The target is a DUF6156 family protein from Pseudacidovorax.

Target sequence: MNESAQSGLRYFSSYSGRGLPLRLVGELPPEAIAHRNTCFRASYDEAGRPLCIEKLVYGAVEMRYDYRWAADGALAGVTVSEEGEAPRELVLG

Starting antibody Fv, numbered sequentially along each chain: VH: QVQLQQWGAGLLKPSETLSLTCGVYGESLGGSYWSWVRQPPGKRLEWIGEIFPGVKAYYHPSLKSRVTISLDMSKNQFSLNLTSVTAADTAVYFCARETVTPEGIFDPWGQGTLVTVSS VL: DIQMTQSPSFVSASVGDRVTITCRASQGIINYVAWYQQKPGKAPKLVIYATDKLQSGVPSRFSGSGSGTEFTLTISSLQPEDFATYYCQHLGGYFSFGQGTKLEIK

The two are predicted to dock like this:
Amino acid sequence: MNESAQSGLRYFSSYSGRGLPLRLVGELPPEAIAHRNTCFRASYDEAGRPLCIEKLVYGAVEMRYDYRWAADGALAGVTVSEEGEAPRELVLG
Amino acid sequence: QVQLQQWGAGLLKPSETLSLTCGVYGESLGGSYWSWVRQPPGKRLEWIGEIFPGVKAYYHPSLKSRVTISLDMSKNQFSLNLTSVTAADTAVYFCARETVTPEGIFDPWGQGTLVTVSS
Amino acid sequence: DIQMTQSPSFVSASVGDRVTITCRASQGIINYVAWYQQKPGKAPKLVIYATDKLQSGVPSRFSGSGSGTEFTLTISSLQPEDFATYYCQHLGGYFSFGQGTKLEIK
């Protein structure tokens, strides 16, 4: 499976301030990101669940959120990777 | 094709606890938000709260102190409890699926349950 | 929280008319807006999602548009089955709904 068939990358200007799964808002065409200080990039599976969400600052990944899904479709975990920091797990509630 | 059916007692006295259940048919609870919405007679729809499997429920601030939404993954059901009801809680209560995608689609909805709180 | 205010509260129109219903957000939003049709005694039925996308099974005479503070639902050629109350919904925060617009067919 090639990356373009799997990724389906979408770009957003912001997010809703609610909990998890994170809801991204203000969708942008990919070409628009070159002129923004901050945006979000996300991939989703065929069921529409997020797989990876990245915060981009000046074009570089500042934060990466990796979603894990249980077989029954429950959110099993989210790993946060931050430049210069050890990966950590978000508290789901 | 996903269908939602709801049940629970429709006539309550003040101070009792409203308890409704929504059964989900044709898909598992996983992968979606599950919401409760109510509509007082002749008034606008009011979102109550939502729950995502594996994650803490979220509630409208005006109801947060009295509301609990929970899931039963084994029965493929989710429920609403609203404590200390008053006449102001009289409404038709709906359950709904909300997609996890950025679009945030509320579809499908349950058939609705009229809950009347006597005066 | 964002409040959604609909106008007009009532529309009386004839079959074939173009009808436009407006929903105004209390402040500028970047979240999507949804539109619902509700008939008496029934659950709301999604008509427009993601501000301007037509839900499956909804006739193409329905369309949505808007951004910032002002959003519209348009029915290009009104049909008898379109008699209902219409609600907008902010797809963020606490998902606030407009107060509704009742559409009556002359």
């Amino acid at each position: 499976m090639n990356e373009s068939a799997q990724s389906g990358l979408r770009y957003f200007s912001s997010y809703s301030g609610r909990g998890l799964p994170l809801r991204l808002v203000g969708e942008l065409p990919p070409e628009a990101i070159a002129h923004r200080n901050t945006c979000f990039r996300a991939s989703y599976d065929e069921a529409g669940r997020p797989l990876c969400i990245e915060k981009l600052v000046y074009g570089a990944v500042e934060m990466r959120y990796d979603y894990r899904w249980a077989a029954d479709g429950a959110l099993a975990g989210v790993t946060v990777s931050e430049e210069g920091e050890a990966p950590r797990e978000l508290v789901l509630g | 094709q996903v269908q939602l059916q709801q049940w629970g007692a429709g006539l309550l006295k003040p101070s009792e606890t409203l308890s409704l259940t929504c059964g989900v048919y044709g898909e598992s609870l996983g992968g979606s938000y599950w919401s409760w919405v109510r509509q007082p007679p002749g008034k606008r729809l009011e979102w109550i709260g939502e729950i995502f499997p594996g994650v803490k429920a979220y509630y409208h601030p005006s109801l947060k102190s009295r509301v609990t939404i929970s899931l039963d993954m084994s029965k493929n059901q989710f429920s609403l409890n609203l404590t200390s009801v008053t006449a102001a809680d009289t409404a038709v209560y709906f359950c709904a699926r909300e997609t996890v995608t950025p679009e945030g689609i509320f579809d499908p909805w349950g058939q609705g349950t009229l809950v009347t709180v006597s005066s | 929280d964002i409040q959604m205010t609909q106008s007009p509260s009532f529309v009386s129109a004839s079959v074939g008319d173009r009808v436009t219903i407006t929903c105004r957000a209390s402040q500028g939003i970047i979240n999507y807006v949804a539109w619902y049709q509700q008939k008496p005694g029934k659950a709301p039925k999604l008509v427009i999602y993601a501000t301007d996308k037509l839900q499956s099974g909804v006739p193409s005479r329905f369309s949505g548009s808007g951004s910032g503070t002002e959003f519209t639902l348009t029915i290009s050629s009104l049909q008898p089955e379109d008699f209902a109350t219409y609600y907008c919904q902010h797809l963020g925060g606490y998902f606030s709904f407009g107060q509704g617009t009742k559409l009556e067919i002359k």

The complexes described here are models, and every binding outcome is predicted from them rather than measured.

## Trial 1: heavy 52

Once heavy phenylalanine 52 is changed to tryptophan, the binder is predicted to grip the target more loosely than the starting design does. In CDR-H2, Phe52 nestles against the target's Pro21, Trp69 and Leu75. The indole trades Leu75 for Arg49 and hydrogen-bonds to the backbone of target Gly73, while heavy Gly31 loses its own bond to Gly73. The larger ring probably displaces its neighbors.

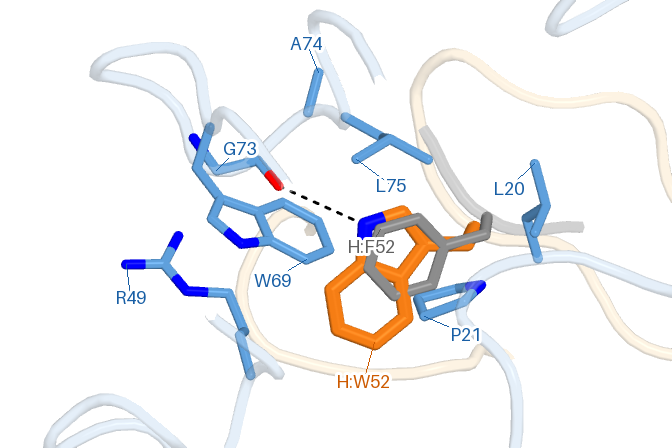
Heavy phenylalanine 52 (old, gray) to tryptophan (new, orange), with target residues in blue, including Pro21, Arg49, Trp69, Gly73 and Leu75. Each close-up shows one of several predicted models, with close polar atoms joined by dashes; only those that persist from model to model count as bonds in the text.

## Trial 2: heavy 28 and 105

All told, the variant with heavy serine 28 to threonine and heavy isoleucine 105 to glycine is predicted to bind more strongly. Position 28, in CDR-H1, only grazes target Asp72 either way, and position 105, in CDR-H3, makes no lasting contact. Elsewhere, heavy Tyr33 reaches target Leu20, light Ile30 shifts from target Val25 and Gly26 toward Ser14, and the light Leu91 backbone bonds to target Ser16. The effect looks indirect, and neither substitution can be credited alone. Both are carried forward.

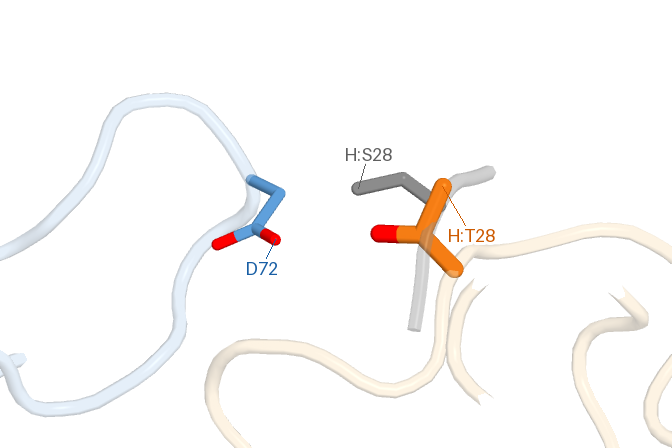
Heavy serine 28 to threonine, with target Asp72.

## Trial 3: heavy 98

The bottom line on heavy glutamate 98 to aspartate is poorer predicted binding than for the best design so far. Either acid forms a salt bridge from CDR-H3 to target Arg23, but with aspartate, heavy Pro102 loses contact with target Tyr44. The shorter side chain may have to pull the loop out of position to keep its bridge.

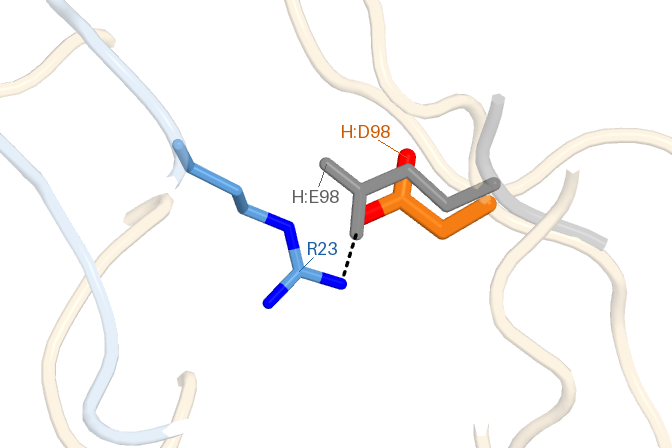
Heavy glutamate 98 to aspartate, with target Arg23.

## Trial 4: light 32

Following the substitution of light tyrosine 32 to glycine, the modeled complex shows greatly impaired binding. The CDR-L1 tyrosine lies against target Val25, and glycine leaves nothing to cover that hydrophobic side chain. Light Ile30 and Leu91 also let go of target Ser14 and Ser16, so the ring probably helps seat this whole edge of the interface.

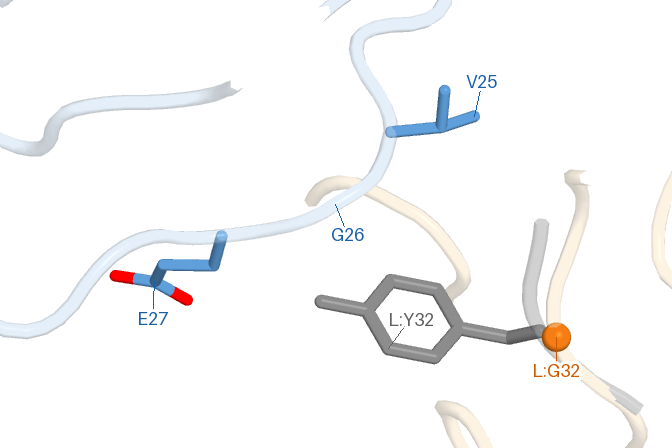
Light tyrosine 32 to glycine, with target Val25, Gly26 and Glu27.

## Trial 5: heavy 52

Predicted binding strength for heavy phenylalanine 52 to leucine is far lower than for the best design so far. Leucine only brushes target Leu20 and Pro21, giving up the ring's fit against Trp69 and Leu75. Heavy Tyr33 also loses its hold on target Leu20 and Pro21, bonding to Arg23 instead. With tryptophan apparently too large, this suggests a site that selects for shape as well as hydrophobicity.

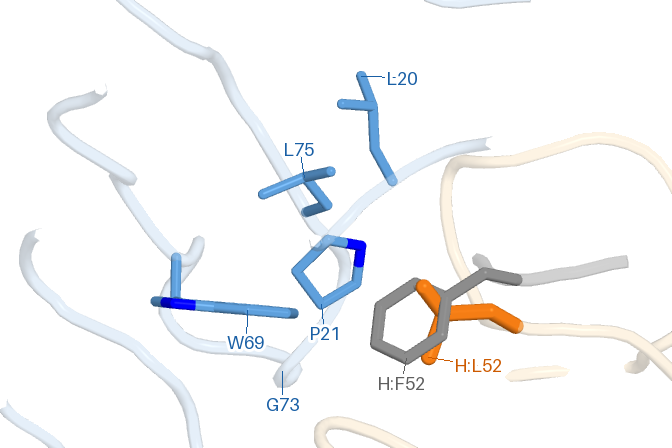
Heavy phenylalanine 52 to leucine, with target Leu20, Pro21, Trp69 and Leu75.

## Trial 6: heavy 31

Once heavy glycine 31 becomes isoleucine, the binder is expected to grip much more loosely than the best design so far. Gly31 makes a backbone-to-backbone hydrogen bond from CDR-H1 to target Gly73, whereas isoleucine merely grazes target Ala47. In CDR-H3, heavy Val100 leaves target Pro21 and Pro50, and heavy Thr101 leaves target Gly48. A branched side chain probably prevents the close approach that glycine allows.

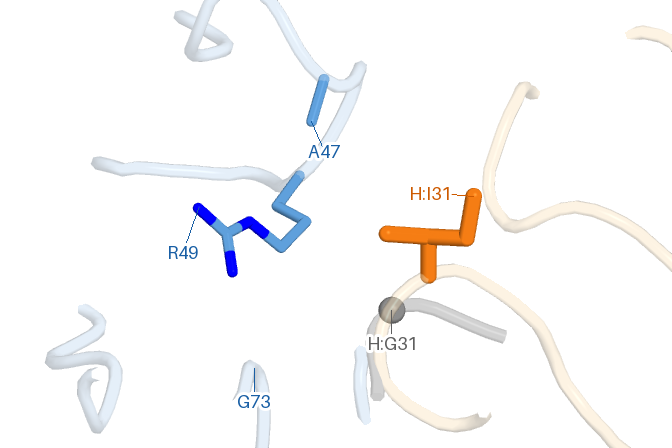
Heavy glycine 31 to isoleucine, with target Ala47, Arg49 and Gly73.

## Trial 7: heavy 31 and 103

All told, combining heavy glycine 31 to asparagine with heavy glutamate 103 to leucine gives much weaker predicted binding. The model finds no reliable placement for the binder, so there are no new contacts to read. Removing the CDR-H3 acid might relieve repulsion from nearby target Glu27, but the pair also replaces the glycine that bonds to target Gly73. The isoleucine result makes position 31 a suspect, though the effects cannot be separated.

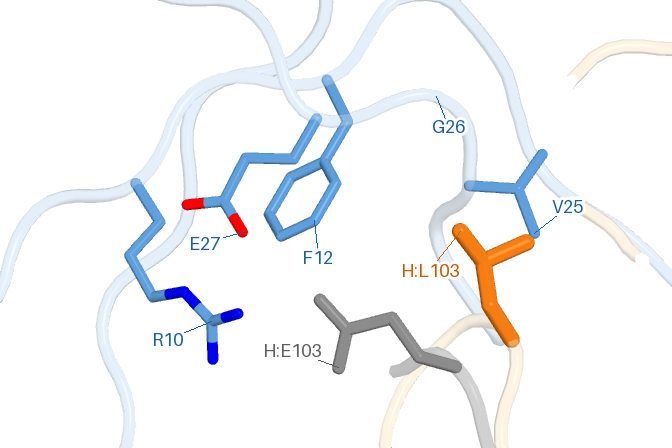
Heavy glutamate 103 to leucine, laid onto the earlier design's pose, with target Arg10, Phe12 and Glu27.

## Trial 8: heavy 52 and light 94

For heavy phenylalanine 52 to leucine together with light tyrosine 94 to glutamate, the bottom line is poorer predicted binding. Leucine again makes only glancing contact where the ring sat. In CDR-L3, Tyr94 lies against target Arg18 and hydrogen-bonds to it; glutamate makes no stable contact, and heavy Glu50 pairs with that arginine instead. The loss is milder than with leucine alone, so the light substitution may partly compensate, perhaps through this new salt bridge.

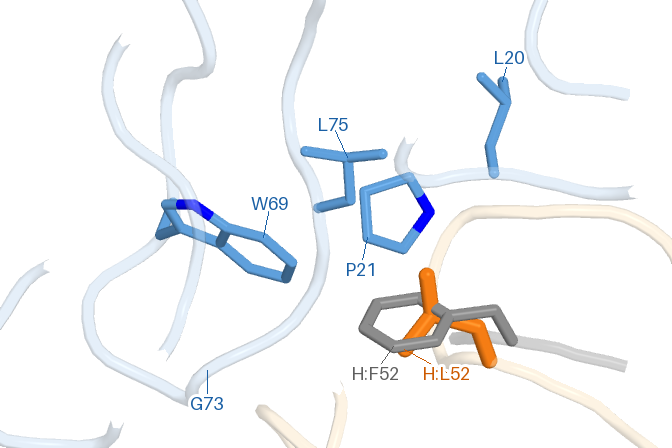
Heavy phenylalanine 52 to leucine, with target Pro21, Trp69, Gly73 and Leu75.

## Trial 9: heavy 101

Following heavy threonine 101 to lysine, the complex shows improved predicted binding. Both residues rest against target Gly48 from CDR-H3, and no new salt bridge appears, so the contacts do not explain the gain. Lys101 joins the best design so far.

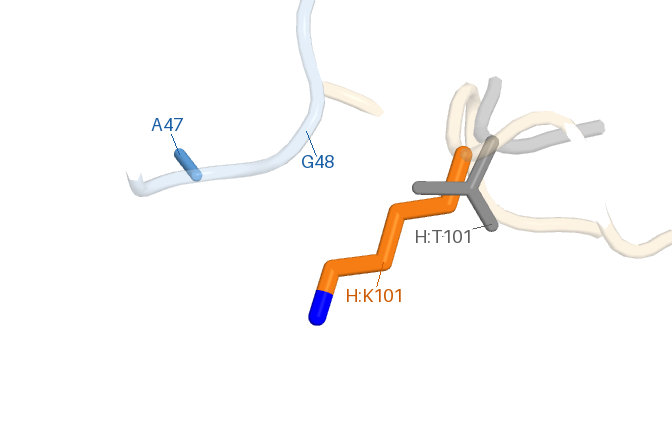
Heavy threonine 101 to lysine, with target Ala47 and Gly48.

## Trial 10: heavy 52 and 100

With heavy phenylalanine 52 to aspartate and heavy valine 100 to isoleucine, computed binding strength is far below that of the best design so far. No dependable pose emerges. Both original residues touch target Pro21, with Val100 also meeting Arg49. Burying a carboxylate beside target Trp69 and Leu75 is the likelier problem, although isoleucine is not tested alone.

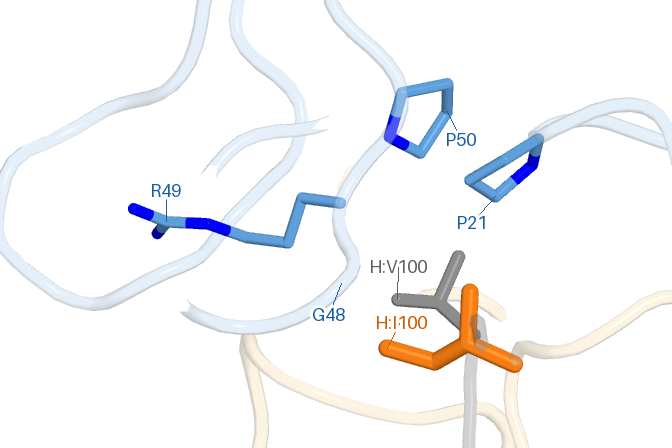
Heavy valine 100 to isoleucine, laid onto the earlier design's pose, with target Pro21, Gly48, Arg49 and Pro50.

## Trial 11: heavy 30

Once heavy glycine 30 is replaced by leucine, the binder is predicted to hold the target far more loosely, and its placement becomes uncertain. Gly30 only skims the target loop of Asp72, Gly73 and Ala74. Even so, there may be no room for a side chain, or CDR-H1 may need a backbone conformation that favors glycine.

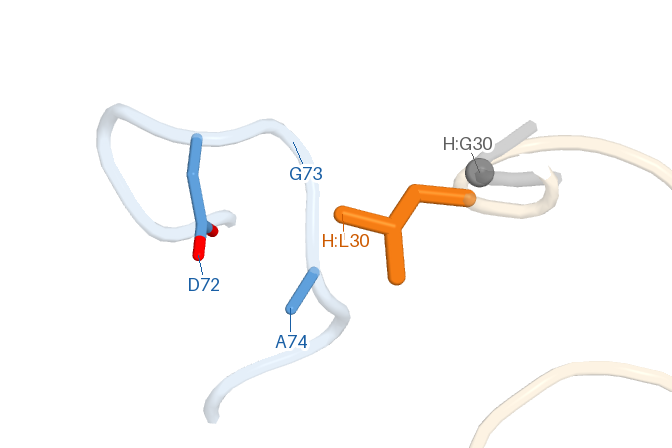
Heavy glycine 30 to leucine, with target Asp72, Gly73 and Ala74.

## Trial 12: heavy 30 and light 92

All told, the variant with heavy glycine 30 to leucine and light glycine 92 to proline binds much more weakly in the prediction. Again the model cannot settle on a pose. Light Gly92, in CDR-L3, had only slight contact with target Ser16. Since Leu30 alone is enough to produce this result, we learn only that proline does not rescue it.

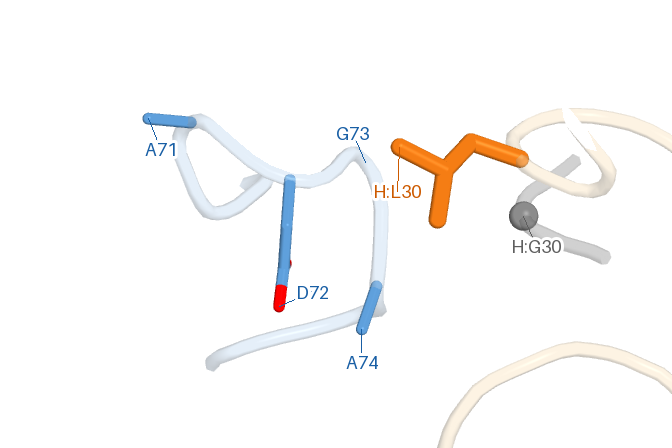
Heavy glycine 30 to leucine, with target Ala71, Asp72, Gly73 and Ala74.

## Trial 13: heavy 101 and light 30

The bottom line on heavy lysine 101 to arginine plus light isoleucine 30 to leucine is poorer predicted binding. Arginine keeps the charge but loses the contact with target Gly48. In CDR-L1, leucine grazes target Ser13 and Gly26, where isoleucine grazed Ser13, Ser14 and Val25. Both changes are chemically conservative, and either could be responsible.

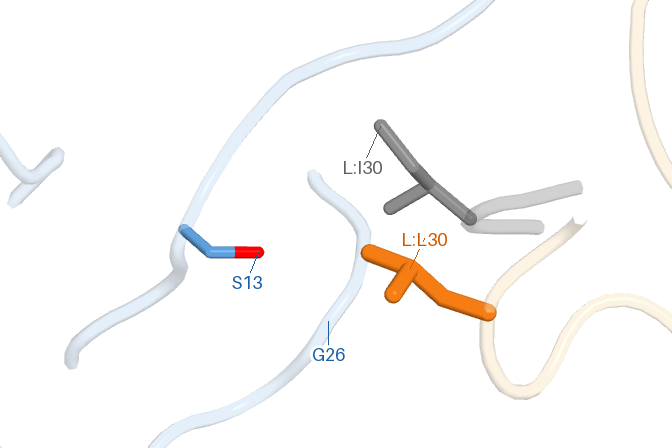
Light isoleucine 30 to leucine, with the old binder laid onto the new pose, beside target Ser13 and Gly26.

## Trial 14: light 95

Following light phenylalanine 95 to proline, the complex shows essentially unchanged predicted binding. The CDR-L3 phenylalanine leans on target Arg23, while proline leans on Arg18. Heavy Glu50 gains a salt bridge to target Arg18, and heavy Tyr58 bonds to the backbone of target Gly17. These gains may offset the lost ring, and the best design so far keeps Phe95.

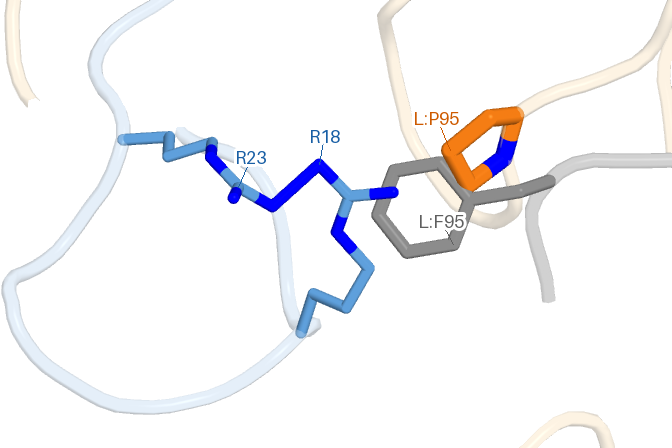
Light phenylalanine 95 to proline, with target Arg18 and Arg23.

## Trial 15: heavy 55

Predicted binding strength for heavy valine 55 to alanine is lower than for the best design so far. Valine, in CDR-H2, fits against target Leu20 and Leu75, whereas alanine scarcely reaches them or Leu92. The smaller side chain probably leaves this hydrophobic patch underfilled.

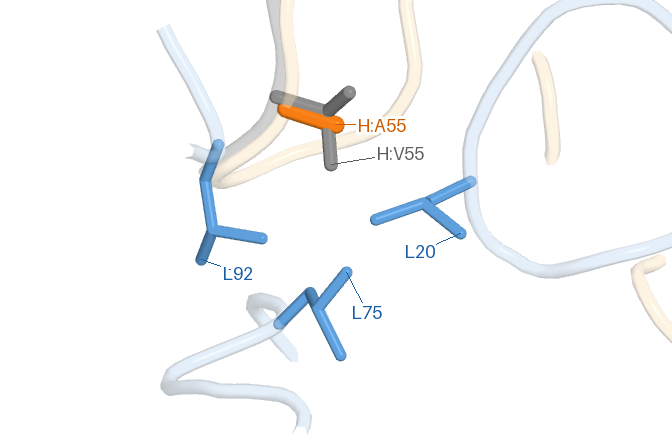
Heavy valine 55 to alanine, with target Leu20, Leu75 and Leu92.

## Trial 16: heavy 58

Once heavy tyrosine 58 is changed to aspartate, the binder is expected to grip more tightly than the best design so far. The CDR-H2 tyrosine lies along target Arg18 and Gly19; aspartate instead forms a salt bridge with Arg18. Heavy Tyr33 gains hydrogen bonds to the backbone of target Gly19 and Leu20, and heavy Glu98 bonds to target Ser16, although heavy Val55 loses target Leu20. A small acid seems to complement the arginine while letting its loop settle closer. Asp58 is carried forward.

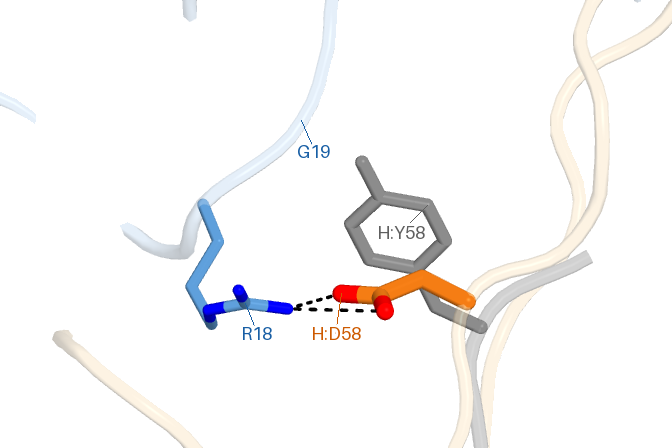
Heavy tyrosine 58 to aspartate, with target Arg18 and Gly19.

## Trial 17: heavy 101 and light 91

All told, heavy lysine 101 to phenylalanine with light leucine 91 to serine gives much weaker predicted binding. Phenylalanine leaves target Gly48 for Pro50 and Trp69, while heavy Val100 loses target Arg49 and Pro50. In CDR-L3, Ser91 keeps the backbone bond to target Gly17 but not the one to Ser16, which heavy Glu98 also releases. The ring may be crowding out Val100, but either substitution could drive the loss.

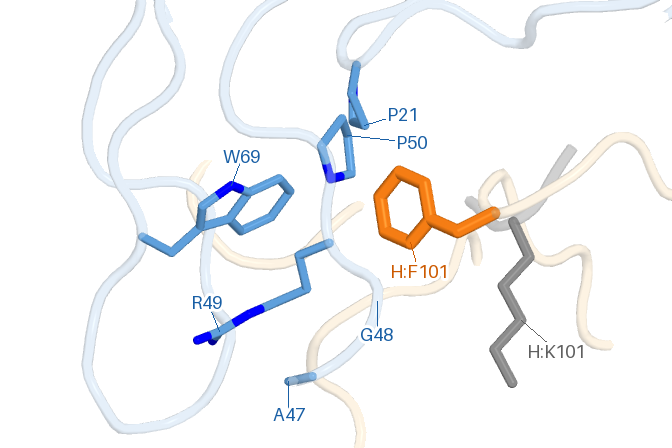
Heavy lysine 101 to phenylalanine, with target Gly48, Arg49, Pro50 and Trp69.

## What the predictions favor

The best design overall comes from trial 16 and carries heavy Thr28, Asp58, Lys101 and Gly105, with the light chain unchanged. It is predicted to bind far better than the starting design, with a confidently modeled interface.

Final sequence: VH: QVQLQQWGAGLLKPSETLSLTCGVYGETLGGSYWSWVRQPPGKRLEWIGEIFPGVKADYHPSLKSRVTISLDMSKNQFSLNLTSVTAADTAVYFCARETVKPEGGFDPWGQGTLVTVSS VL: DIQMTQSPSFVSASVGDRVTITCRASQGIINYVAWYQQKPGKAPKLVIYATDKLQSGVPSRFSGSGSGTEFTLTISSLQPEDFATYYCQHLGGYFSFGQGTKLEIK

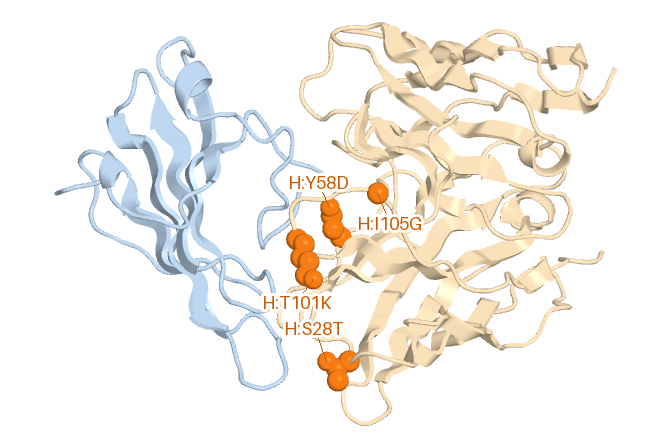
The whole final complex, with the target in pale blue, the binder in pale orange and the side chains that differ from the start as orange spheres.

The predictions favor a closely fitted hydrophobic center: phenylalanine at heavy 52 against target Pro21, Trp69 and Leu75, with valine at heavy 55 covering target Leu75 and Leu92. Beside it, glycines at heavy 30 and 31 appear to let CDR-H1 approach the target's Gly73 loop.

The target's arginines are well served by acids, with aspartate at heavy 58 for Arg18 and glutamates at heavy 50 and 98 for Arg23. Heavy Tyr33 hydrogen-bonds along the target backbone from Gly19 to Pro21, light Tyr32 covers target Val25, and the light Leu91 backbone holds target Ser16 and Gly17. In CDR-H3, Val100 lies against target Pro21, Arg49 and Pro50, and lysine is preferred to threonine at 101 for reasons the contacts leave open. Light 95 tolerates either phenylalanine or proline.

The predictions argue against adding bulk at heavy 30 or 31, resizing the ring at heavy 52, shortening heavy 55 or 98, and stripping the aromatic side chain from light 32.